The target is the HTH HARE-type domain of the probable DNA-directed RNA polymerase subunit delta from Bacillus cereus.

Target sequence, whose residues carry no prefix: CSMIEVVHSVLGDKKQATTFNELVQEIAQVLGLSQEQVNAKIAQFYTDLNIDGRFINLGENRWGLRSW

Starting antibody Fv, numbered sequentially along its heavy (H:) and light (L:) chains: VH: QVQLVQSGAEVKKPGASVKVSCKASGYTFTDYNIEWVRQAPRQGLEWMGEIMTLFDFYRLNQKFKDRVTMTRDTSTSTVYMELSSLRSEDTAVYYCARRDYKRGFDYWGQGTLVTVSS VL: DIVMTQTPLSLSVTPGQPASISCRSSQSLLYGDRYTLLYWYLHKPGQPPQLLIYEASNRLSGVPDRFSGSGSGTDFTLKISRVEAEDVGVYYCMQSLSTPYTFGGGTKVEIK

The predicted pose of the binder on its target:
Amino acid sequence: CSMIEVVHSVLGDKKQATTFNELVQEIAQVLGLSQEQVNAKIAQFYTDLNIDGRFINLGENRWGLRSW
Amino acid sequence: QVQLVQSGAEVKKPGASVKVSCKASGYTFTDYNIEWVRQAPRQGLEWMGEIMTLFDFYRLNQKFKDRVTMTRDTSTSTVYMELSSLRSEDTAVYYCARRDYKRGFDYWGQGTLVTVSS
Amino acid sequence: DIVMTQTPLSLSVTPGQPASISCRSSQSLLYGDRYTLLYWYLHKPGQPPQLLIYEASNRLSGVPDRFSGSGSGTDFTLKISRVEAEDVGVYYCMQSLSTPYTFGGGTKVEIK
């Protein structure tokens, strides 16, 4: 299951700007990731989040959907 | 105006370390990674690694894994790259650059010449 | 590591004439099904590199329209429709699809 696709669902449900750290925590819960797995994936996940045009950094590392 | 200002040129002996600074201004420091790229004489550009300024995490070209560390100081909007166990082939101009995730490395520092000679 | 191969190694161009630079990657640079993570830089003597083209074909604001990028997958081209004296320098392609990020070997453009 794609980490980036989980973010879309999470933001859709929350309907408000969410910090990167909160997103990582929710993804870890949804995907059942250990802290070690999160640490191994976090740099690429941050890169993916920034590349994907569906997501927008709203300032101070708070993330939302561009569609909002 | 986005600006990256690097520390000055350095001359080092083999086996020493060098620490190059890169001070950012004109934008929100923690919104963008800083990339490090070097160019040895008569050679092309070589990516060394990047630091994520939001949480002080970095990743490297594997070639440099054991010799490079990167840090940042959010209070001064400055990143640092330290290269240890210097060799003559590390003589190069070292650049920092801001990573825009859509546009790539959009703003570059002026470069820092590091000369390693015995 | 993704290998980036540029041709030619150098060009000597009469002012006002076109120039074309090729960049080939060892694997597709398509991220997902939407973004081609290929970039073009110009490195002029005495200056840091400067970004010209992002995502294969988009000109950065302020870059003259005589520069154009094209291509997809593994084959990319930078064209300069009418070379001017200020265009002299070494051109590099770069990929940011996977680490280590890698540059092509460079293409030196000179005025004849």
């Amino acid at each position: 299951c794609s980490m980036i696709e989980v973010v879309h669902s999470v933001l859709g449900d929350k309907k408000q700007a969410t910090t990167f750290n909160e997103l990582v925590q929710e993804i870890a819960q949804v995907l059942g990731l250990s802290q070690e797995q999160v640490n191994a994936k976090i740099a690429q996940f941050y890169t993916d989040l920034n590349i994907d045009g569906r997501f927008i950094n709203l300032g101070e590392n708070r993330w939302g959907l561009r569609s909002w | 105006q986005v600006q990256l200002v690097q520390s000055g040129a350095e001359v080092k002996k083999p086996g020493a370390s060098v620490k190059v600074s890169c001070k950012a201004s004109g934008y929100t420091f923690t919104d963008y990674n800083i990339e490090w790229v070097r160019q040895a004489p008569r050679q092309g550009l070589e990516w060394m690694g990047e630091i994520m300024t939001l949480f002080d995490f970095y990743r490297l070209n594997q070639k440099f894994k054991d010799r490079v560390t990167m840090t940042r100081d959010t209070s001064t909007s400055t990143v640092y790259m330290e290269l240890s166990s210097l060799r003559s082939e590390d003589t190069a101009v070292y650049y920092c650059a801001r990573r825009d995730y859509k546009r790539g490395f959009d703003y570059w520092g002026q470069g820092t010449l590091v000369t390693v000679s015995s | 590591d993704i290998v980036m191969t540029q041709t030619p190694l150098s060009l000597s161009v009469t002012p006002g004439q076109p120039a074309s630079i090729s960049c080939r990657s060892s694997q597709s640079l398509l991220y997902g099904d939407r973004y081609t993570l290929l970039y073009w830089y110009l490195h002029k003597p005495g200056q840091p590199p400067q970004l010209l083209i992002y995502e294969a074909s988009n000109r950065l604001s302020g870059v003259p329209d005589r520069f154009s990028g094209s291509g997809s997958g593994t084959d990319f081209t930078l064209k300069i429709s009418r070379v001017e004296a200020e265009d002299v320098g070494v051109y590099y392609c770069m990929q940011s699809l996977s680490t280590p990020y890698t540059f092509g070997g460079g293409t030196k453009v000179e005025i004849k």

All structures and binding changes here are a computational model's predictions, not experimental observations.

## Arginine at L:101

L:Tyr101, in CDR-L3, only grazes the target's Thr47. What happens with arginine in its place?

The mutant scores far below the starting design, which remains the parent sequence. The model cannot place it reliably on the target, and so faint an original contact does not explain the drop.

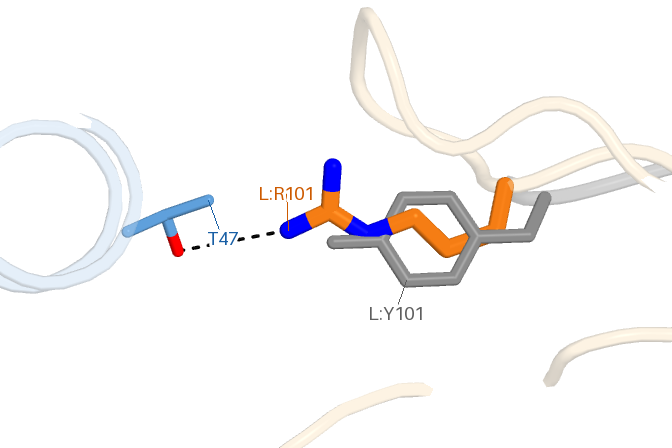
Arginine in place of L:Tyr101 near Thr47, with the old side chain gray, the new one orange and the target blue. Only one of the repeated predictions is pictured each time, with dashes for its possible hydrogen bonds; the description keeps to bonds found in a majority of the models.

## Position 101 in both chains

H:Tyr101, in CDR-H3, rests against Thr47, Asn50 and Ile51, while L:Tyr101 brushes Thr47. What about histidine in place of H:Tyr101 and proline in place of L:Tyr101?

By the model, binding is far less likely, and no dependable pose emerges. Histidine may cover the patch poorly, or proline may distort CDR-L3; the effects cannot be separated.

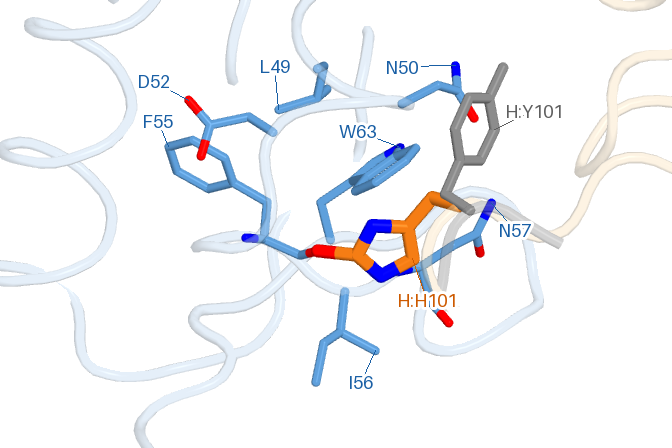
Histidine in place of H:Tyr101, with the parent overlaid on the new pose near Leu49, Asn50 and Asp52.

## Aspartate at H:101

Can aspartate in place of H:Tyr101 serve the same patch of Thr47, Asn50 and Ile51?

This mutant scores far below the parent sequence, and its placement is uncertain. A short, charged side chain is probably a poor substitute for a ring beside nonpolar Ile51.

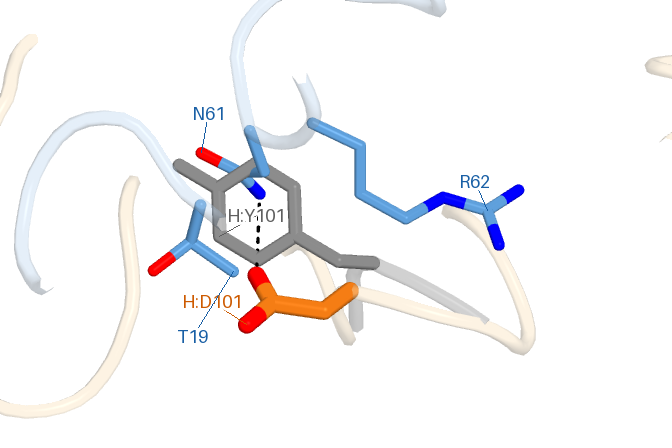
Aspartate in place of H:Tyr101, with the parent overlaid on the new pose near Thr19, Asn61 and Arg62.

## Phenylalanine at H:101

Phenylalanine in place of H:Tyr101 removes just the hydroxyl from the ring that meets Thr47, Asn50 and Ile51. Does that matter?

The mutant is more likely to bind, by the model, and becomes the parent sequence. The ring keeps its neighbours and adds Tyr46, suggesting that this helical surface prefers a wholly nonpolar aromatic group.

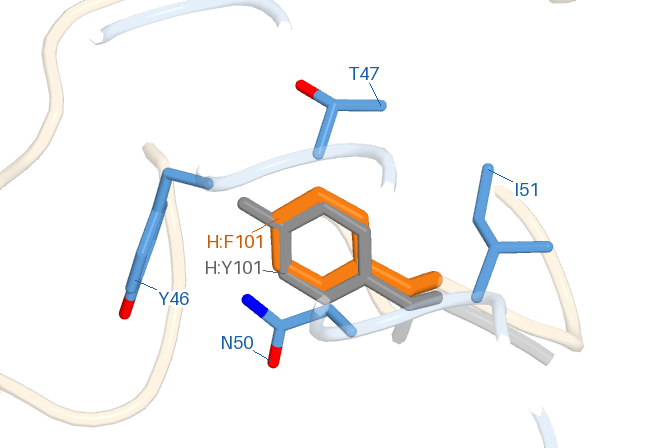
Phenylalanine in place of H:Tyr101, with Tyr46, Thr47, Asn50 and Ile51.

## H:59 and H:99

H:Arg59, in CDR-H2, lies against Ala43 and hydrogen-bonds to Gln44 and Thr47; H:Arg99, in CDR-H3, skims Thr47 and Ile51. What follows from tyrosine in place of H:Arg59 and glycine in place of H:Arg99?

The pair scores far below the parent sequence, with no trustworthy pose. Lost hydrogen bonds or a floppier CDR-H3 could be responsible.

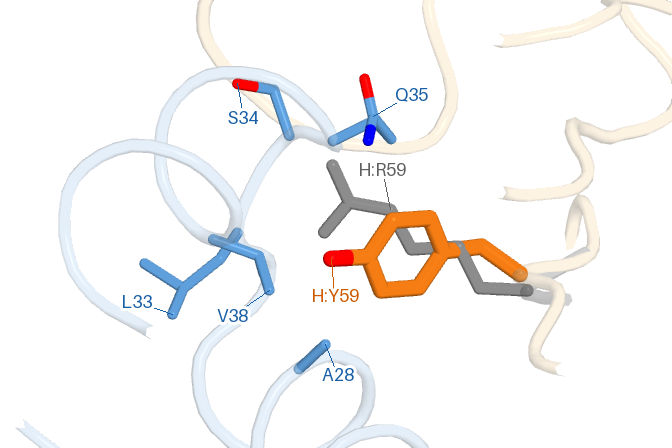
Tyrosine in place of H:Arg59, with the parent overlaid on the new pose near Leu33, Gln35 and Val38.

## H:33 and H:59

Take tyrosine in place of H:Asn33, which grazes Tyr46 from CDR-H1, and tryptophan in place of H:Arg59, the partner of Ala43, Gln44 and Thr47. How do these rings fare?

The model finds binding far less likely and settles on no clear arrangement. Losing H:Arg59 is again a suspect, though added bulk at H:33 could also contribute.

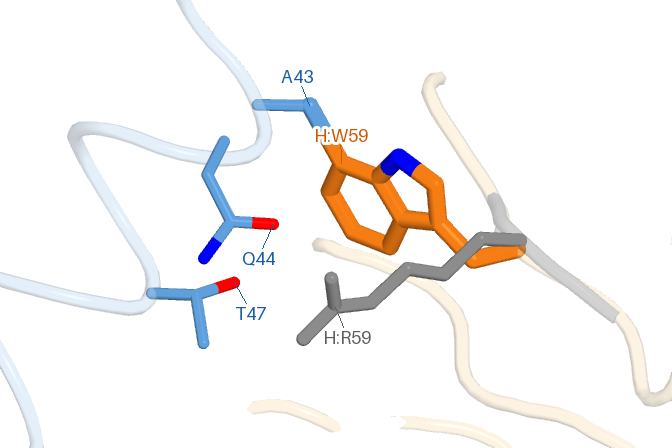
Tryptophan in place of H:Arg59, with the parent overlaid on the new pose near Ala43, Gln44 and Thr47.

## H:31 and H:101

H:Asp31, in CDR-H1, lightly touches Tyr46 and Asn57; H:Phe101 covers Tyr46, Thr47, Asn50 and Ile51. What comes of proline in place of H:Asp31 and tyrosine in place of H:Phe101?

The mutant scores below the parent sequence. The backbone of H:Pro31 hydrogen-bonds to Tyr46, but H:101 and H:Met52 lose their packing there, and L:Tyr35 loses its packing against Ile51. Given the earlier single replacement, the restored hydroxyl probably bears some blame.

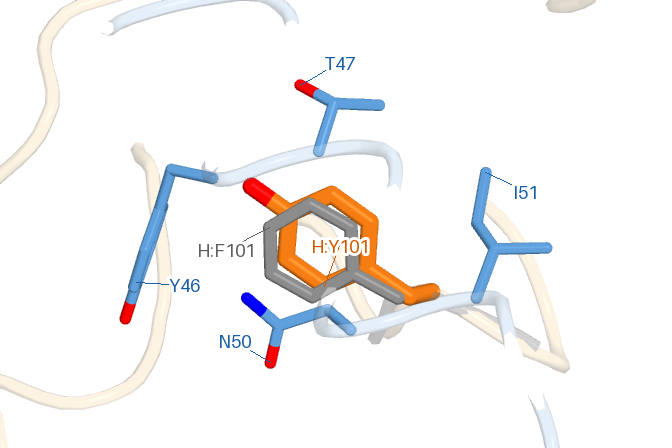
Tyrosine in place of H:Phe101, with Tyr46, Thr47, Asn50 and Ile51.

## Leucine at H:57

H:Phe57, in CDR-H2, sits against Ile42 and Ala43. What does leucine do in its place?

It scores about level with the parent sequence, which is kept. Leucine reaches only Ala43, and packing is lost between H:Phe101 and Tyr46, L:Tyr31 and Asp48, and L:Tyr35 and Ile51. A smaller nonpolar group seems adequate nonetheless.

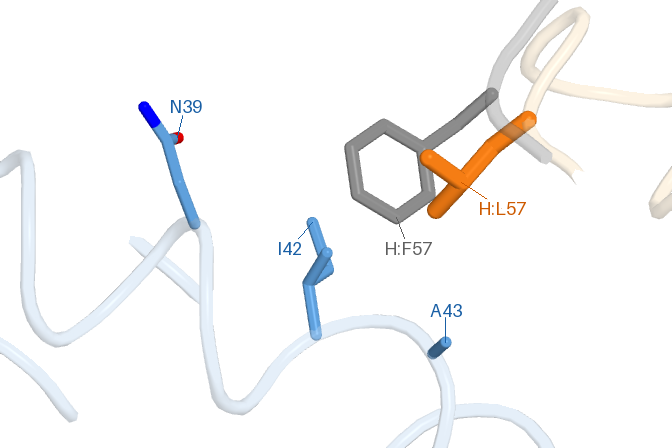
Leucine in place of H:Phe57, with Asn39, Ile42 and Ala43.

## H:31 and H:33

H:Asp31 brushes Tyr46 and Asn57, and H:Asn33 just reaches Tyr46. What should we expect from leucine in place of H:Asp31 and glutamate in place of H:Asn33?

Binding becomes far less likely, by the model, and the pose is unreliable. The slight original contacts do not explain this, though moving a negative charge along the loop may matter.

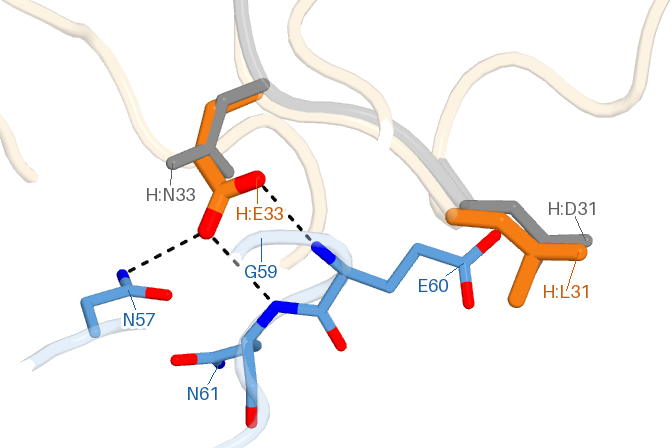
Leucine in place of H:Asp31 and glutamate in place of H:Asn33, with the parent overlaid on the new pose near Asn57, Glu60 and Asn61.

## H:99 and L:35

H:Arg99 skims Thr47 and Ile51, while L:Tyr35, in CDR-L1, leans on Ile51 and hydrogen-bonds to the Gly53 backbone. What about tyrosine in place of H:Arg99 and asparagine in place of L:Tyr35?

This mutant scores far below the parent sequence and cannot be placed with confidence. Asparagine may be too short, or the new ring may crowd CDR-H3.

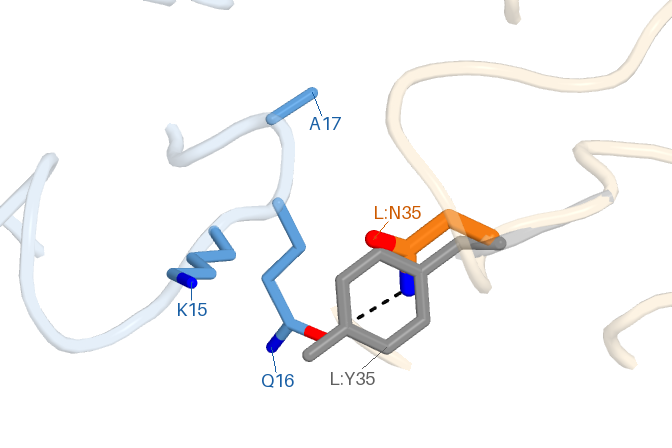
Asparagine in place of L:Tyr35, with the parent overlaid on the new pose near Lys15, Gln16 and Ala17.

## Isoleucine at H:52

H:Met52, in CDR-H2, nestles against Ala43 and Tyr46. How does branched isoleucine fare in its place?

The mutant is about as likely to bind, by the model, and is not carried forward. Isoleucine keeps those partners, so it seems a fair nonpolar substitute, although packing lapses between H:Phe57 and Ile42 and between L:Tyr31 and Asp48.

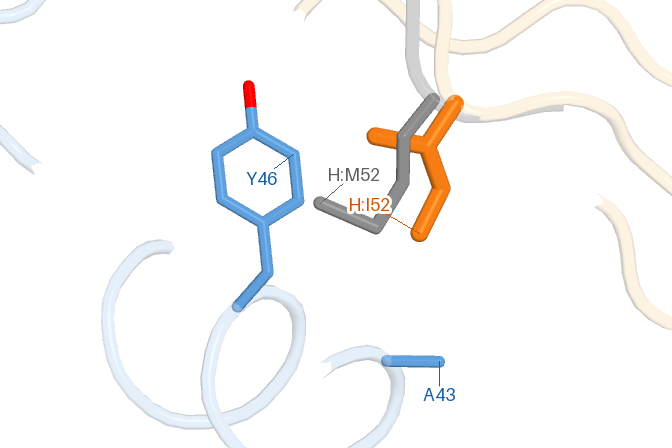
Isoleucine in place of H:Met52, with Ala43 and Tyr46.

## H:55 and L:31

H:Phe55, in CDR-H2, meets Phe20; L:Tyr31, in CDR-L1, lies against Asp48 and Ile51 and hydrogen-bonds to Asp48. What happens with serine in place of H:Phe55 and histidine in place of L:Tyr31?

Together they score far below the parent sequence, leaving the pose in doubt. Serine offers little nonpolar surface and histidine may not reach Asp48, so either could be responsible.

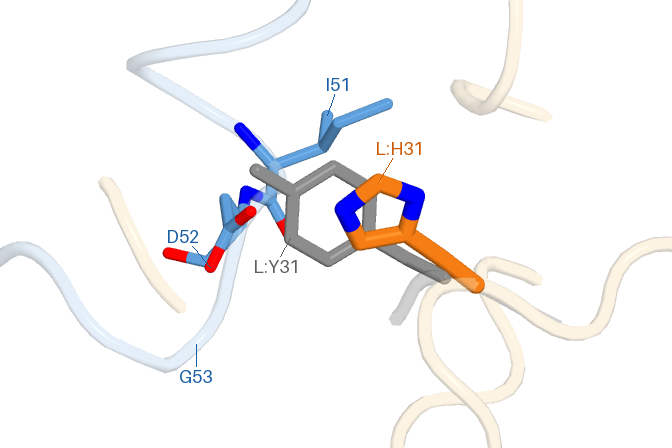
Histidine in place of L:Tyr31, with the parent overlaid on the new pose near Ile51, Asp52 and Gly53.

## H:33 and L:35

Consider proline in place of H:Asn33, which grazes Tyr46, and arginine in place of L:Tyr35, which engages Ile51 and the Gly53 backbone. Which way does the prediction go?

The mutant scores above the parent sequence and takes over that role. H:Pro33 has no consistent target contact, while L:Arg35 lies along Ile51 and hydrogen-bonds to its backbone. Arginine's long stem and polar tip may suit this spot, or proline may steady CDR-H1; neither is tested alone.

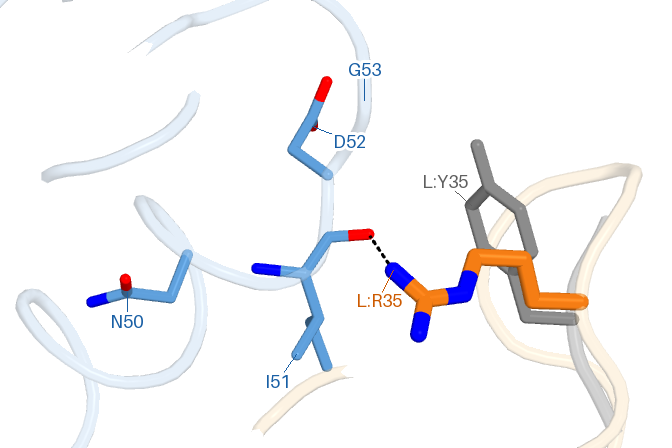
Arginine in place of L:Tyr35, with Asn50, Ile51, Asp52 and Gly53.

## H:52 and H:55

In this parent sequence, H:Met52 touches Ala43, and H:Phe55 touches Phe20, Ile42 and Tyr46. What comes of isoleucine in place of H:Met52 and leucine in place of H:Phe55?

By the model, this mutant is more likely to bind, and both replacements are carried forward. H:Ile52 adds Tyr46, H:Leu55 keeps the ring's partners, and H:Leu54 loses Tyr46. Isoleucine alone made little difference in an earlier parent sequence, so the gain may reflect leucine or the pair's joint fit.

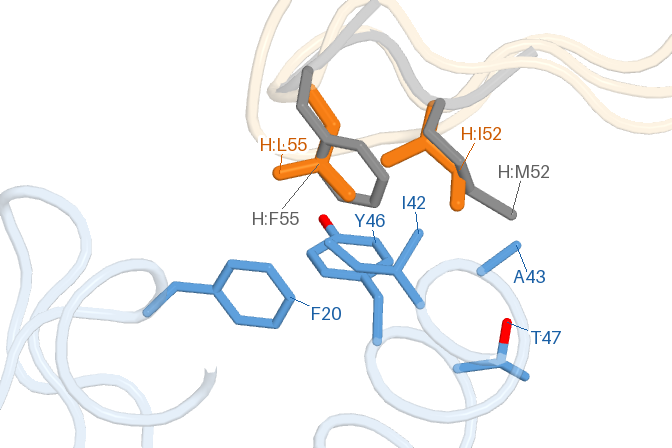
Isoleucine in place of H:Met52 and leucine in place of H:Phe55, with Phe20, Ile42, Ala43 and Tyr46.

## Tyrosine at L:99

L:Thr99, in CDR-L3, makes no lasting contact with the target. What does tyrosine do in its place?

It scores below the parent sequence. The ring merely brushes Thr47. H:Thr28 gains contact with Glu60 and H:Thr30 hydrogen-bonds to Asn61, but H:Ile52 and H:Arg59 lose Ala43, and H:Phe57 loses Ile42. The antibody appears to trade central packing for less useful contacts at the edge.

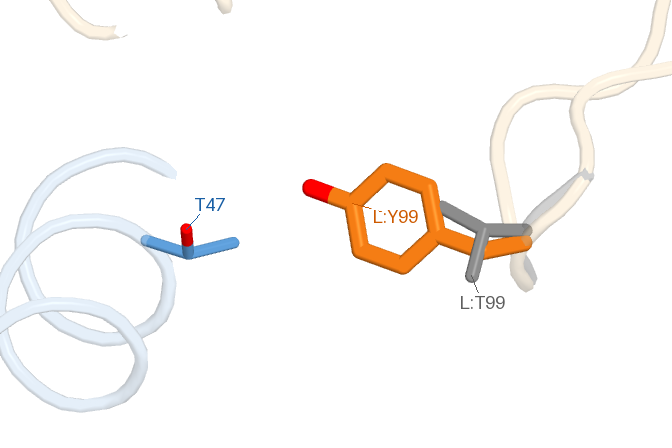
Tyrosine in place of L:Thr99, with the parent overlaid on the new pose near Thr47.

## Leucine at H:99

H:Arg99 still only skims Thr47 and Ile51. What changes with uncharged leucine in its place?

The model rates binding about equally likely, and the parent sequence stays. Leucine has no persistent target contact, while H:Leu54 regains Tyr46. The charge here seems dispensable.

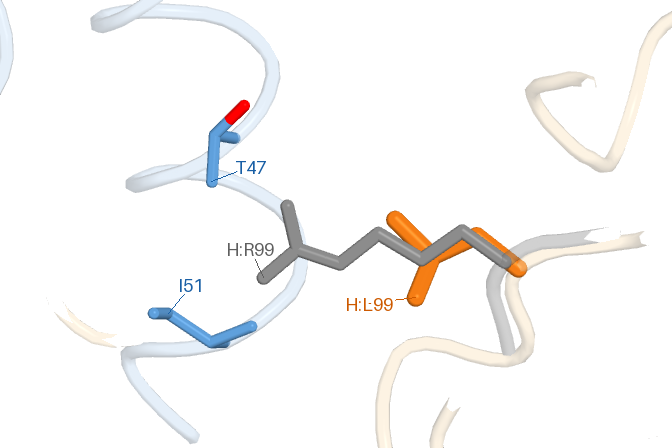
Leucine in place of H:Arg99, with Thr47 and Ile51.

## H:31 and H:101 again

H:Asp31 grazes Tyr46, and H:Phe101 spans Tyr46, Thr47, Asn50 and Ile51. What about phenylalanine in place of H:Asp31 and serine in place of H:Phe101?

The mutant is far less likely to bind, by the model, and lacks a reliable pose. Losing the H:101 ring is the probable cause, as with aspartate, though H:Phe31 may contribute.

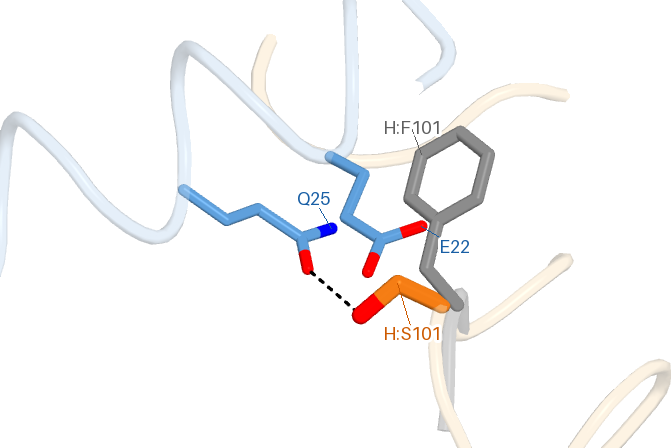
Serine in place of H:Phe101, with the parent overlaid on the new pose near Glu22 and Gln25.

## H:57 and L:99

H:Phe57 now meets Asn39, Ile42 and Ala43, while L:Thr99 has no regular target partner. What follows from valine in place of H:Phe57 and tyrosine in place of L:Thr99?

The pair scores about level with the parent sequence and is not kept. Valine grazes Ala43, and tyrosine brushes Gln44 and Thr47. H:Leu54 trades Asn61 for Tyr46, H:Leu55 loses Ile42, and H:Arg59 loses its hydrogen bond to Thr47. These contacts do not explain why tyrosine's earlier cost disappears.

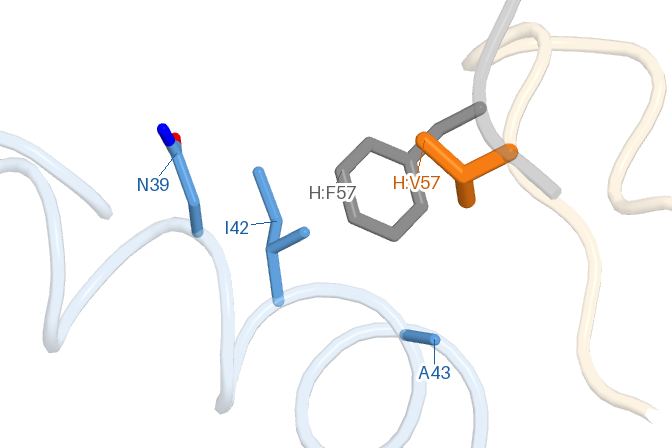
Valine in place of H:Phe57, with Asn39, Ile42 and Ala43.

## Isoleucine at H:57

How does isoleucine in place of H:Phe57 compare with the ring against Asn39, Ile42 and Ala43?

Binding is about as likely, by the model, so the parent sequence stands. Isoleucine retains only Ala43; H:Leu54 loses Asn61 and H:Leu55 loses Ile42, while L:Tyr31 gains packing against Asp48 and Asp52. These shifts may roughly cancel.

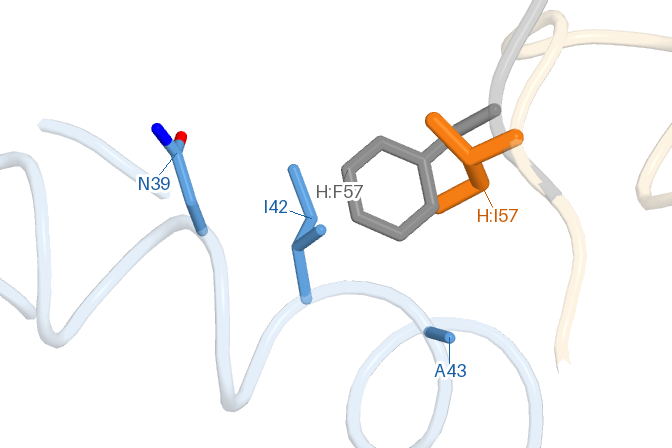
Isoleucine in place of H:Phe57, with Asn39, Ile42 and Ala43.

## What this target wants

The best design carries H:Pro33, H:Ile52, H:Leu55, H:Phe101 and L:Arg35. It scores far above the start, and its interface is predicted with moderate confidence.

Its sequence: VH: QVQLVQSGAEVKKPGASVKVSCKASGYTFTDYPIEWVRQAPRQGLEWMGEIITLLDFYRLNQKFKDRVTMTRDTSTSTVYMELSSLRSEDTAVYYCARRDFKRGFDYWGQGTLVTVSS VL: DIVMTQTPLSLSVTPGQPASISCRSSQSLLYGDRRTLLYWYLHKPGQPPQLLIYEASNRLSGVPDRFSGSGSGTDFTLKISRVEAEDVGVYYCMQSLSTPYTFGGGTKVEIK

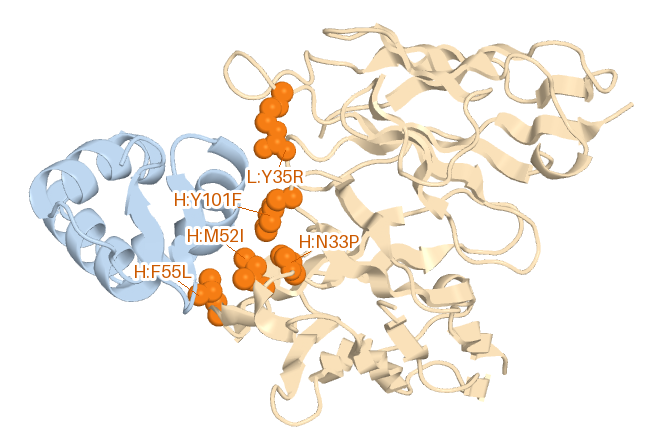
The final complex, with the target pale blue, the antibody pale orange and side chains that differ from the start as orange spheres.

The predictions favor nonpolar cover over the target's helical face. At H:101, phenylalanine against Tyr46, Thr47, Asn50 and Ile51 is the clearest preference. They also favor H:Ile52 and H:Leu55 together over Phe20, Ile42, Ala43 and Tyr46, with H:Leu54 beside Asn61, while H:57 accepts phenylalanine, leucine or isoleucine.

Around this packing, the favored design has long hydrogen-bond donors: H:Arg59 for Gln44 and Thr47, L:Tyr31 for Asp48, and L:Arg35, introduced with H:Pro33, for the Ile51 backbone. These positions change only in paired replacements, so their individual importance is inferred.

The predictions disfavor small polar or acidic residues at H:101, arginine at L:101, and the combinations that remove H:Arg59 or L:Tyr31 or put short polar residues at H:55 or L:35. They also suggest that new contacts at the edge need not repay lost packing at the centre.